The target was the quinol monooxygenase YgiN from Actinomycetes.

Target sequence: MFALVVRFNLTDDDAAARFDALVADLLPQIAAHEPGTLTYAVHTVHDAPLSRLFYESYRDRDAHAEHERQPHTAHFLQAKDALLVDARVEFLTPTGSGT

Starting nanobody (numbered sequentially along the chain): QVQLQESGGGLVQPGSSLRLSCAASGFTFNLYAMHWVRQAPGKGPEWVSSIMFDGSEKNYATSVKGRFSISRDNPSKTLYLQMNSLRPEDSAVYYCARGLGLSLPERLDDLPYRGQGTQVTVSS

In silico complex, binder last:
């Protein structure tokens, strides 16, 4: 399993609204077309209204590469860049799961 | 609005070294894998090297392995290629390319964004 967390920090309330609209378009496409994407979960962050936290897990590195090749992913990645102050990515090694 | 500007090319003798640079703007540099691609006259493009978004993994074409070194500096949004022991067959226009995202692509088709290139000429 290949897993990561991304924290996106957005420029302002308008950027955040536009980012959330992009995510709303993205999520159904992931669900419909990416059997190798095991979890793709998007969160707001308490006391940080301009932040979004993504938890992502994939069957393996190849499944993550396939996610990045999807047209819906390419559109999201291209459109989000103008909306960000910055982002932080952390790759994760699973150590266990209660579910 | 992806902008990539290569520099550091030139005319050198065999066995020389050159360091190529690529200045990036218009995207969140630290979220993308980066690549070097080269094209000699009358030939198709050839993948040279790739580096992960965080620099944790680097790959090289067999023809350059052991002679070339890719690196990146995310704070300055700059990609580098150190080219040592240059040969006449390394003569080409070298292009910096942005990947699709975090992962290293398997194909040249996955590299839609390239700069204008910098000429490297190795002549005896």
């Amino acid at each position: 399993m290949f897993a990561l967390v991304v924290r996106f920090n957005l420029t302002d309330d308008d950027a955040a609204a536009r980012f959330d609209a992009l995510v709303a378009d993205l999520l159904p496409q992931i669900a419909a077309h990416e059997p190798g994407t095991l979890t793709y979960a998007v969160h707001t962050v308490h006391d940080a209204p301009l932040s979004r936290l993504f938890y992502e897990s994939y069957r393996d590195r190849d499944a993550h590469a396939e996610h990045e090749r999807q047209p819906h992913t390419a559109h999201f990645l291209q459109a989000k860049d103008a909306l960000l102050v910055d982002a932080r990515v952390e790759f994760l090694t699973p150590t266990g799961s209660g579910t | 609005q992806v902008q990539l500007q290569e520099s550091g090319g030139g005319l050198v003798q065999p066995g020389s070294s050159l360091r190529l640079s690529c200045a990036a703007s218009g995207f969140t540099f630290n979220l993308y894998a980066m690549h070097w691609v080269r094209q000699a006259p009358g030939k198709g493009p050839e993948w040279v090297s790739s580096i992960m978004f965080d620099g944790s993994e680097k790959n090289y074409a067999t023809s350059v392995k052991g002679r070339f070194s890719i690196s990146r500096d995310n704070p300055s949004k700059t990609l580098y290629l150190q080219m040592n022991s240059l040969r006449p067959e390394d003569s080409a226009v070298y292009y910096c390319a942005r990947g699709l995202g975090l992962s290293l692509p398997e194909r040249l088709d996955d590299l839609p964004y390239r700069g204008q290139g910098t000429q490297v000429t190795v002549s005896s």

All structures and binding effects described here were predicted by computation, and none was tested experimentally.

## Step 1: Tyr113Leu

Tyr113, in the binder's CDR3 loop, only grazed the target's Gln78 and was changed to leucine. Computed binding stayed about level, so the starting design remained the baseline. Leu113 made no lasting contact, suggesting that the ring's light touch had contributed little.

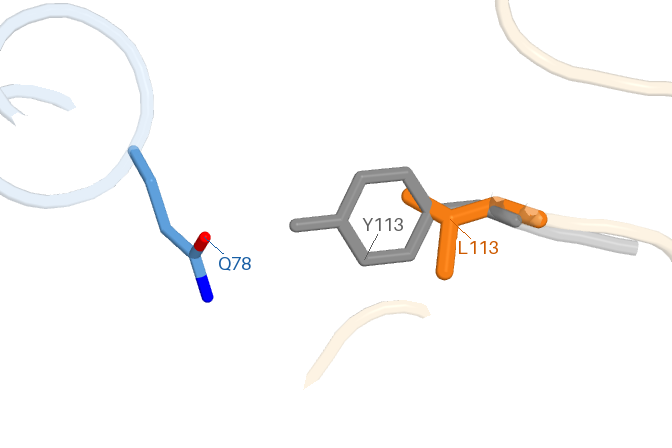
Tyr113Leu near target Gln78, with the old side chain in gray, the new one in orange and the target residue in blue. Here and below, any dashes link polar atoms that lie close in one sampled model; some don't hold up in repeat predictions, and the text doesn't count them.

## Step 2: Tyr32Asn and Leu102Asn

Two binder residues became asparagine. Tyr32 in CDR1 had hydrogen-bonded to the target's Lys80, Asp81 and Leu77 backbone, while Leu102 in CDR3 had rested on target Val89 and bonded through its backbone to Glu68. Computed binding went down sharply, and the pair was dropped. The binder could not be placed reliably. Asparagine is probably too short to replace tyrosine and too polar to replace leucine, though either change could have been responsible.

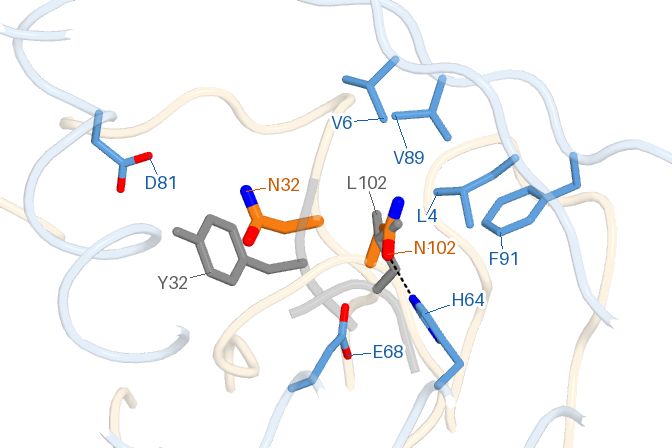
Leu102Asn and Tyr32Asn, with target residues including Glu68, Asp81, Val89 and Phe91.

## Step 3: Thr28His and Pro105Glu

Histidine replaced the binder's Thr28, which had hydrogen-bonded to target Asp81, and glutamate replaced Pro105, which had no regular partner. The result was superior by the score and became the baseline.

His28 lay against the target's Asp81 and Leu84 and bonded to the Asp81 backbone. Glu105 touched target Ala65 and made a backbone hydrogen bond to Arg69, although it sat near the like-charged Asp62. Together these gains apparently outweighed three lost links: binder Tyr32 to the target's Leu77 backbone, Ser103 to its His64, and Asp110 to its Arg69.

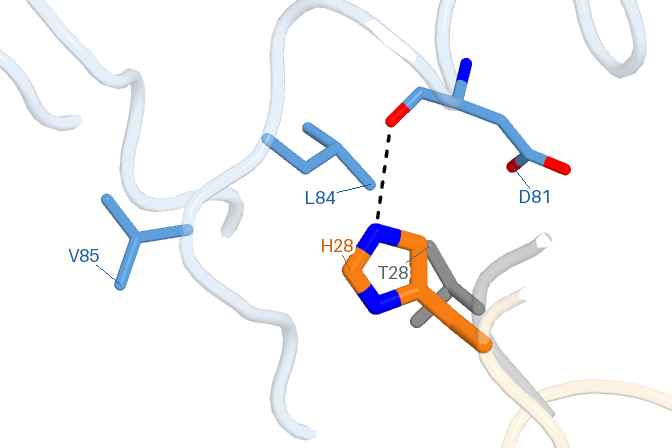
Thr28His beside target Asp81, Leu84 and Val85.

## Step 4: Phe53Leu, Gly101Tyr and Leu102Arg

These changes altered the binder's Phe53, which covered target Val89 and Phe91 from CDR2; Gly101, which brushed target Glu68 and Leu77; and Leu102, the other partner of Val89. The variant was far inferior by the score and was discarded. No dependable complex emerged. Plausibly, a smaller side chain and a new charge spoiled the nonpolar contact, or tyrosine crowded a space suited to glycine.

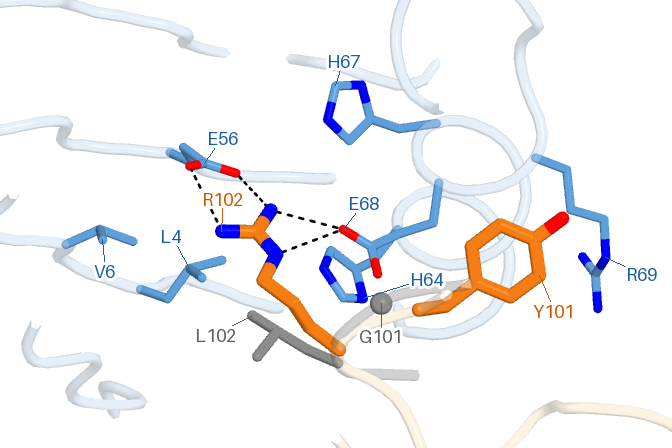
Leu102Arg and Gly101Tyr, with target residues including Leu4, His64, Glu68 and Arg69.

## Step 5: Phe53Asn and Leu102Gly

The two binder side chains on target Val89, Phe53 and Leu102, became asparagine and glycine. Computed binding went down steeply, leaving the baseline unchanged. The model settled on no clear arrangement. Since neither change added bulk, lost hydrophobic packing was a likelier cause than crowding, and glycine may also have loosened the loop.

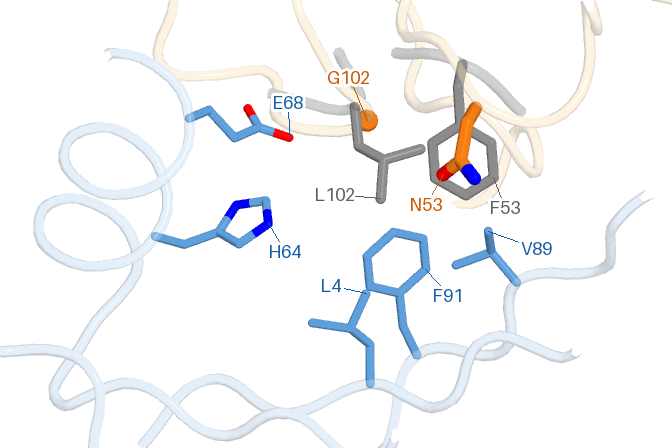
Leu102Gly and Phe53Asn, with target Leu4, His64, Glu68, Val89 and Phe91.

## Step 6: Leu100Phe, Ser103Tyr and Arg107Tyr

Three CDR3 residues became aromatic. Leu100 and Arg107 had leaned on target Arg69, while Ser103 had touched target Ala65 and made a backbone hydrogen bond to Glu68. By the score this design was far inferior, and it was set aside. Its placement was too uncertain to reveal contacts, but three rings may have been more than the space along the target's helix could hold.

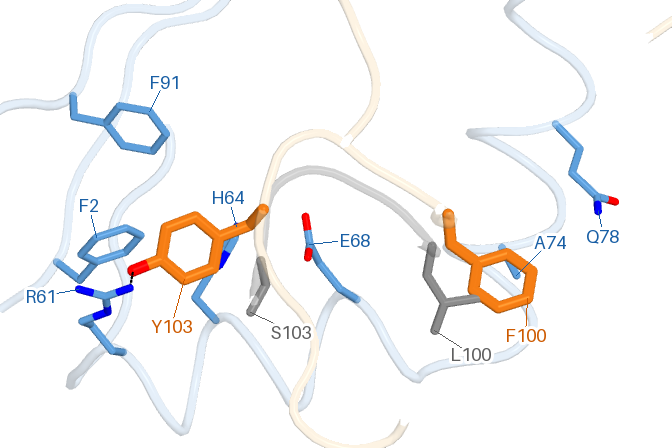
Ser103Tyr and Leu100Phe, with target residues including His64, Glu68 and Gln78.

## Step 7: Glu106Phe

The binder's Glu106, whose negative charge lay close to that of target Glu68, was changed to phenylalanine. Computed binding went up, and the change was kept. Phe106 found no steady partner, but its neighbor Glu105 gained a salt bridge to target Arg69. The benefit therefore probably came from relieving repulsion and improving a nearby charge pair, rather than from packing by the ring.

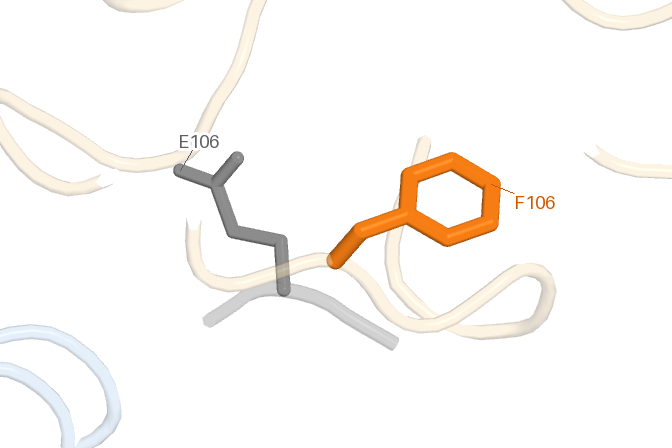
Glu106Phe, with no target residue close enough to be drawn.

## Step 8: Ser103Thr

Threonine added a methyl group at the binder's Ser103, whose backbone bonded to target Glu68. This proved inferior by the score, so serine stayed. Thr103 hydrogen-bonded to Glu68 and pressed against target His64. The contacts did not explain the decline, although the branched side chain may have fitted awkwardly in this version of the loop.

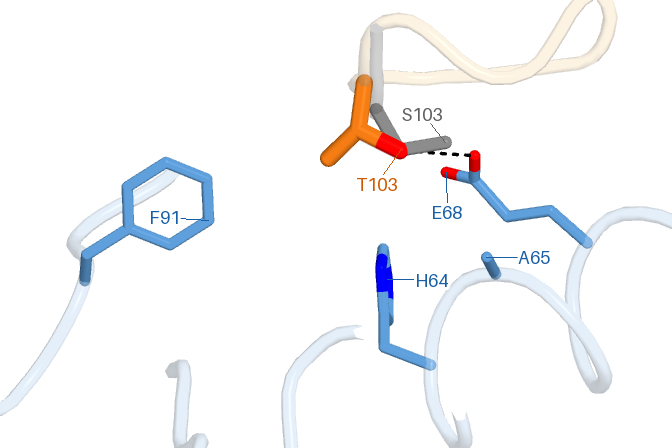
Ser103Thr among target His64, Ala65, Glu68 and Phe91.

## Step 9: Met52Ile and Leu102Lys

The binder's Met52, resting on target Phe91, became isoleucine, and Leu102, resting on target Val89, became lysine. Computed binding went down, and neither was retained. Ile52 still touched Phe91. Lys102 kept the backbone bond to target Glu68, added a salt bridge to it, and lay against the target's Leu4, His64, Val89 and Phe91. Stripping water from a charge in such nonpolar surroundings may have cost more than the bridge repaid, though isoleucine could also have contributed.

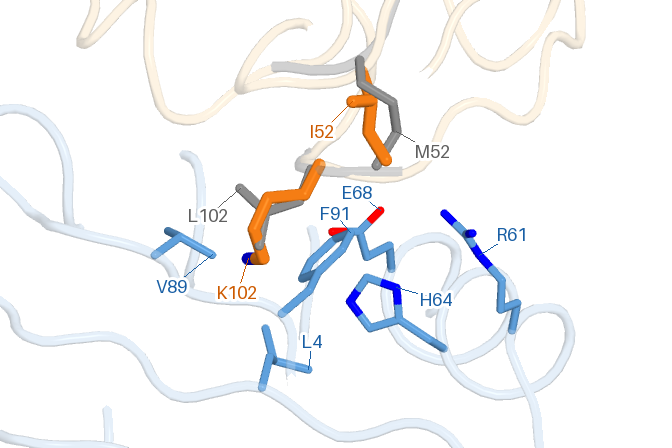
Leu102Lys and Met52Ile, with target residues including Leu4, Glu68, Val89 and Phe91.

## Step 10: Ser103Thr and Glu105Thr

Threonine replaced both the binder's Ser103, bonded to target Glu68, and Glu105, which touched target Ala65 and paired with Arg69. The baseline held, as the variant was inferior by the score. Thr103 made the same contacts as in step 8, while Thr105 touched Arg69 without a salt bridge. Losing that charge pair may have hurt, but Ser103Thr had already been unfavorable alone.

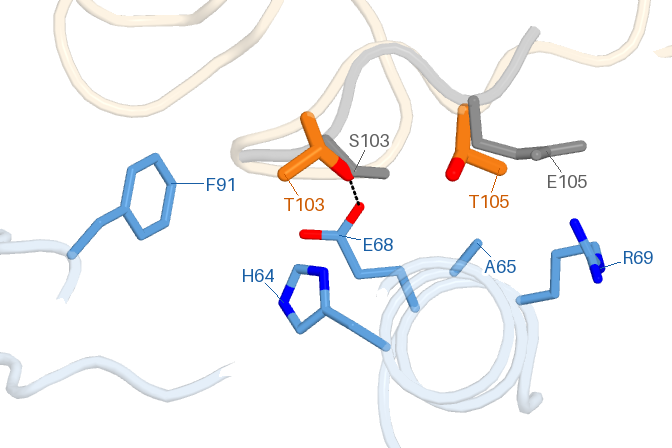
Ser103Thr and Glu105Thr, with target His64, Ala65, Glu68, Arg69 and Phe91.

## Step 11: His28Thr, Asn30Asp and Ser103Thr

The binder's His28, by now touching target Asp81 and Leu84 and bonding to both backbones, reverted to threonine. Asn30, which skimmed target Ala87, became aspartate, and Ser103, bonded to target Glu68, became threonine. Computed binding went down by a wide margin, and all three were rejected.

Thr28 kept only a hydrogen bond to Asp81, Asp30 had no stable contact, and Thr103 bonded to Glu68. Binder Tyr32 regained its bond to the target's Leu77 backbone. Giving up the histidine's contacts plausibly added to the cost of Thr103, though the aspartate's share was unknown.

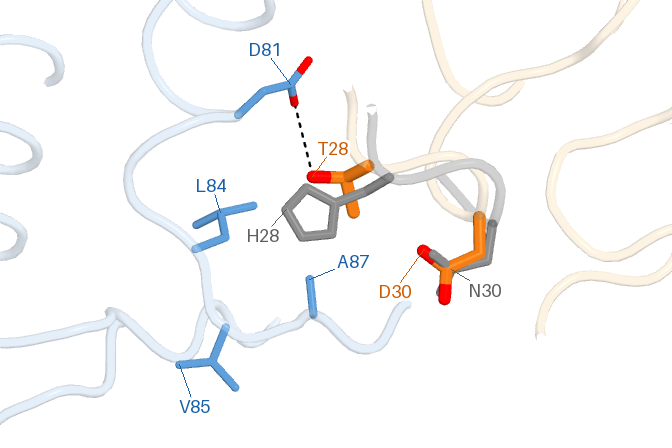
His28Thr and Asn30Asp near target Asp81, Leu84, Val85 and Ala87.

## Step 12: Met52Leu and Pro112Lys

Leucine took the place of the binder's Met52 on target Phe91, and lysine replaced Pro112, which had no persistent target contact. This pair was superior by the score and joined the baseline. Leu52 stayed on Phe91, which binder Leu102 now reached too, while Lys112 found no partner. Closer packing around the target's ring was a reasonable explanation, although an indirect effect of removing proline could not be excluded.

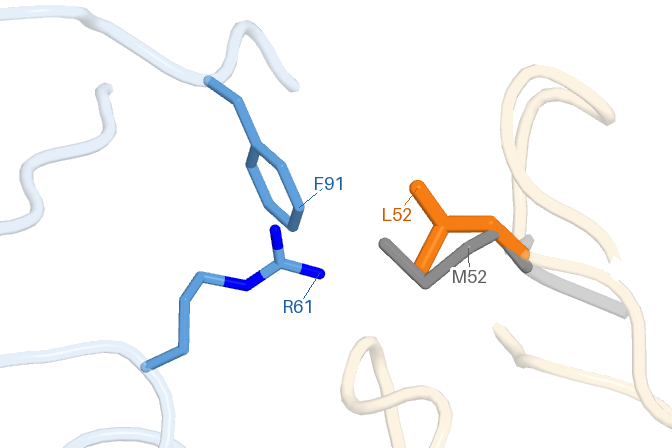
Met52Leu beside target Arg61 and Phe91.

## Step 13: Leu31Ile, Ser103Thr and Glu105Asp

Three conservative changes came together in the binder. Leu31 had rested on target Ala87, Ser103 had met target Ala65 and Glu68, and Glu105 had paired with target Arg69. Computed binding went up, and all three were carried forward.

Ile31 stayed on Ala87, Thr103 kept serine's contacts and added packing on Glu68, and Asp105 held the salt bridge while touching Ala65. Binder Tyr32 gained a bond to target Lys80, and binder Leu100 reached Glu68. Threonine had been unfavorable alone, so its effect may depend on its neighbors. Perhaps the shorter aspartate let the loop settle differently, but no single change could be credited.

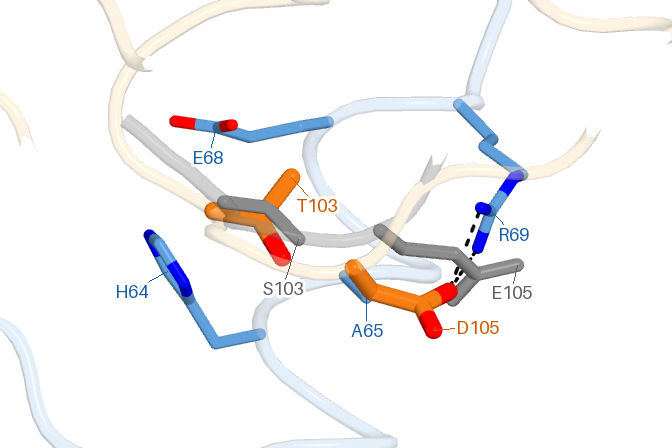
Ser103Thr and Glu105Asp, with target His64, Ala65, Glu68 and Arg69.

## Step 14: Glu57Thr, Leu102Pro and Phe106Leu

This step changed the binder's Glu57, salt-bridged to target Arg61; Leu102, which met target Glu68, Val89 and Phe91; and Phe106, which lightly touched target Arg69. The outcome was far inferior by the score, and the baseline stood. No trustworthy binding geometry was found. Proline has no backbone NH to donate and threonine has no charge, so both the Glu68 bond and the Arg61 bridge may have been lost.

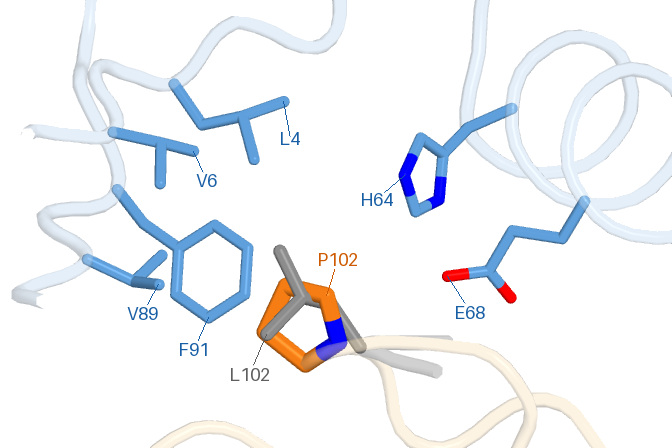
Leu102Pro, with target residues including His64, Glu68, Val89 and Phe91.

## Step 15: Tyr113Gln

The binder's Tyr113, still just grazing target Gln78, became glutamine. Computed binding went down, so tyrosine remained. Gln113 had no lasting contact. Elsewhere, binder Asn30 bonded to the target's Ala87 backbone and Arg98 paired with its Asp81, while Leu100 left target Glu68 and Asp110 lost its bridge to target Arg69. Because leucine had been tolerated here, this rearrangement seemed a likelier cause than the loss of the ring's own contact.

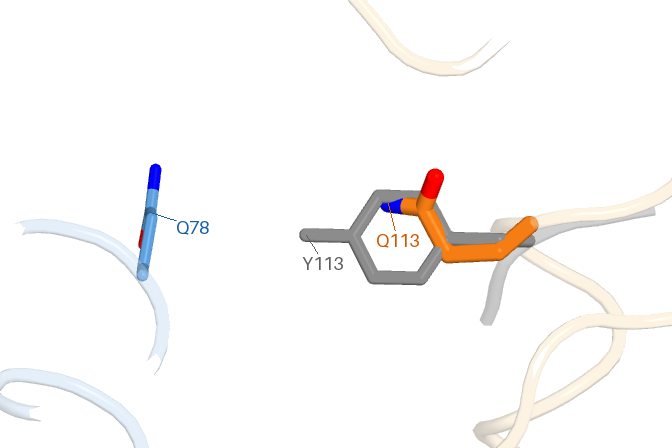
Tyr113Gln near target Gln78.

## Step 16: Asn30Ser and Tyr32Trp

Serine replaced the binder's Asn30, at the edge of target Ala87, and tryptophan replaced Tyr32, which bonded to target Lys80 and Asp81. The design was inferior by the score and was not kept. Ser30 had no steady partner. Trp32 touched target Leu77 and bonded to Asp81, but not to Lys80. New hydrogen bonds ran from binder His28 to Asp81, and from binder Arg98 and Tyr113 to target Gln78. Tyrosine's hydroxyl, which can both donate and accept, may suit the charged pair better, though the two changes were not separated.

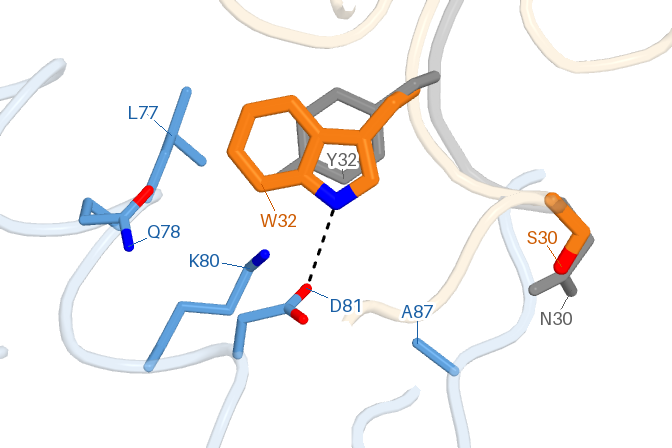
Tyr32Trp and Asn30Ser, with target Leu77, Gln78, Lys80, Asp81 and Ala87.

## The final design and what the predictions favored

The best design came from step 13 and was far superior to the start by the score. It carried Thr28His, Leu31Ile, Met52Leu, Ser103Thr, Pro105Asp, Glu106Phe and Pro112Lys.

Final sequence: QVQLQESGGGLVQPGSSLRLSCAASGFHFNIYAMHWVRQAPGKGPEWVSSILFDGSEKNYATSVKGRFSISRDNPSKTLYLQMNSLRPEDSAVYYCARGLGLTLDFRLDDLKYRGQGTQVTVSS

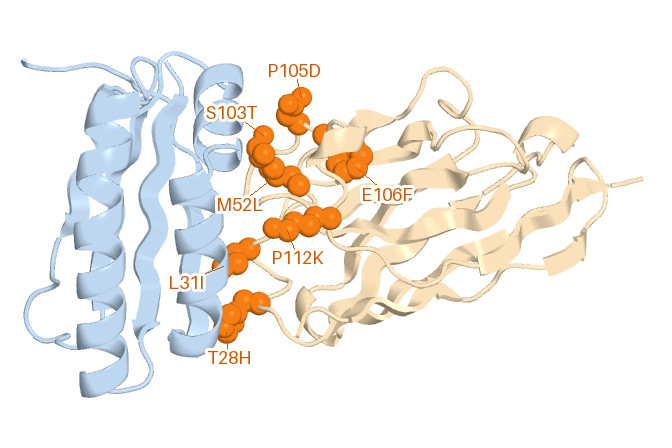
The final complex, with the target in pale blue, the binder in pale orange and the side chains that differ from the start as orange spheres.

On the target's strands, the predictions favored nonpolar side chains: binder Leu52, Phe53 and Leu102 around target Val89 and Phe91, and Ile31 on target Ala87. Near the target's Lys80, Asp81 and Leu84, they favored rings able to hydrogen-bond, namely binder His28 and Tyr32.

Along the target's helix from Arg61 to Arg69, the placement of charge appeared to matter. Binder Glu57 paired with Arg61, and binder Asp105 and Asp110 paired with Arg69, whereas an uncharged residue was preferred at binder position 106, where glutamate had approached target Glu68. Binder Leu100 and Thr103 supplied packing there, with threonine favored only alongside other changes.

The predictions argued most consistently against replacing binder Leu102. Every design with a polar or charged residue, glycine or proline there lost computed binding, although each carried other changes too. They also disfavored designs that shrank the binder's Phe53, replaced its Tyr32 or put several aromatic rings against the helix at once.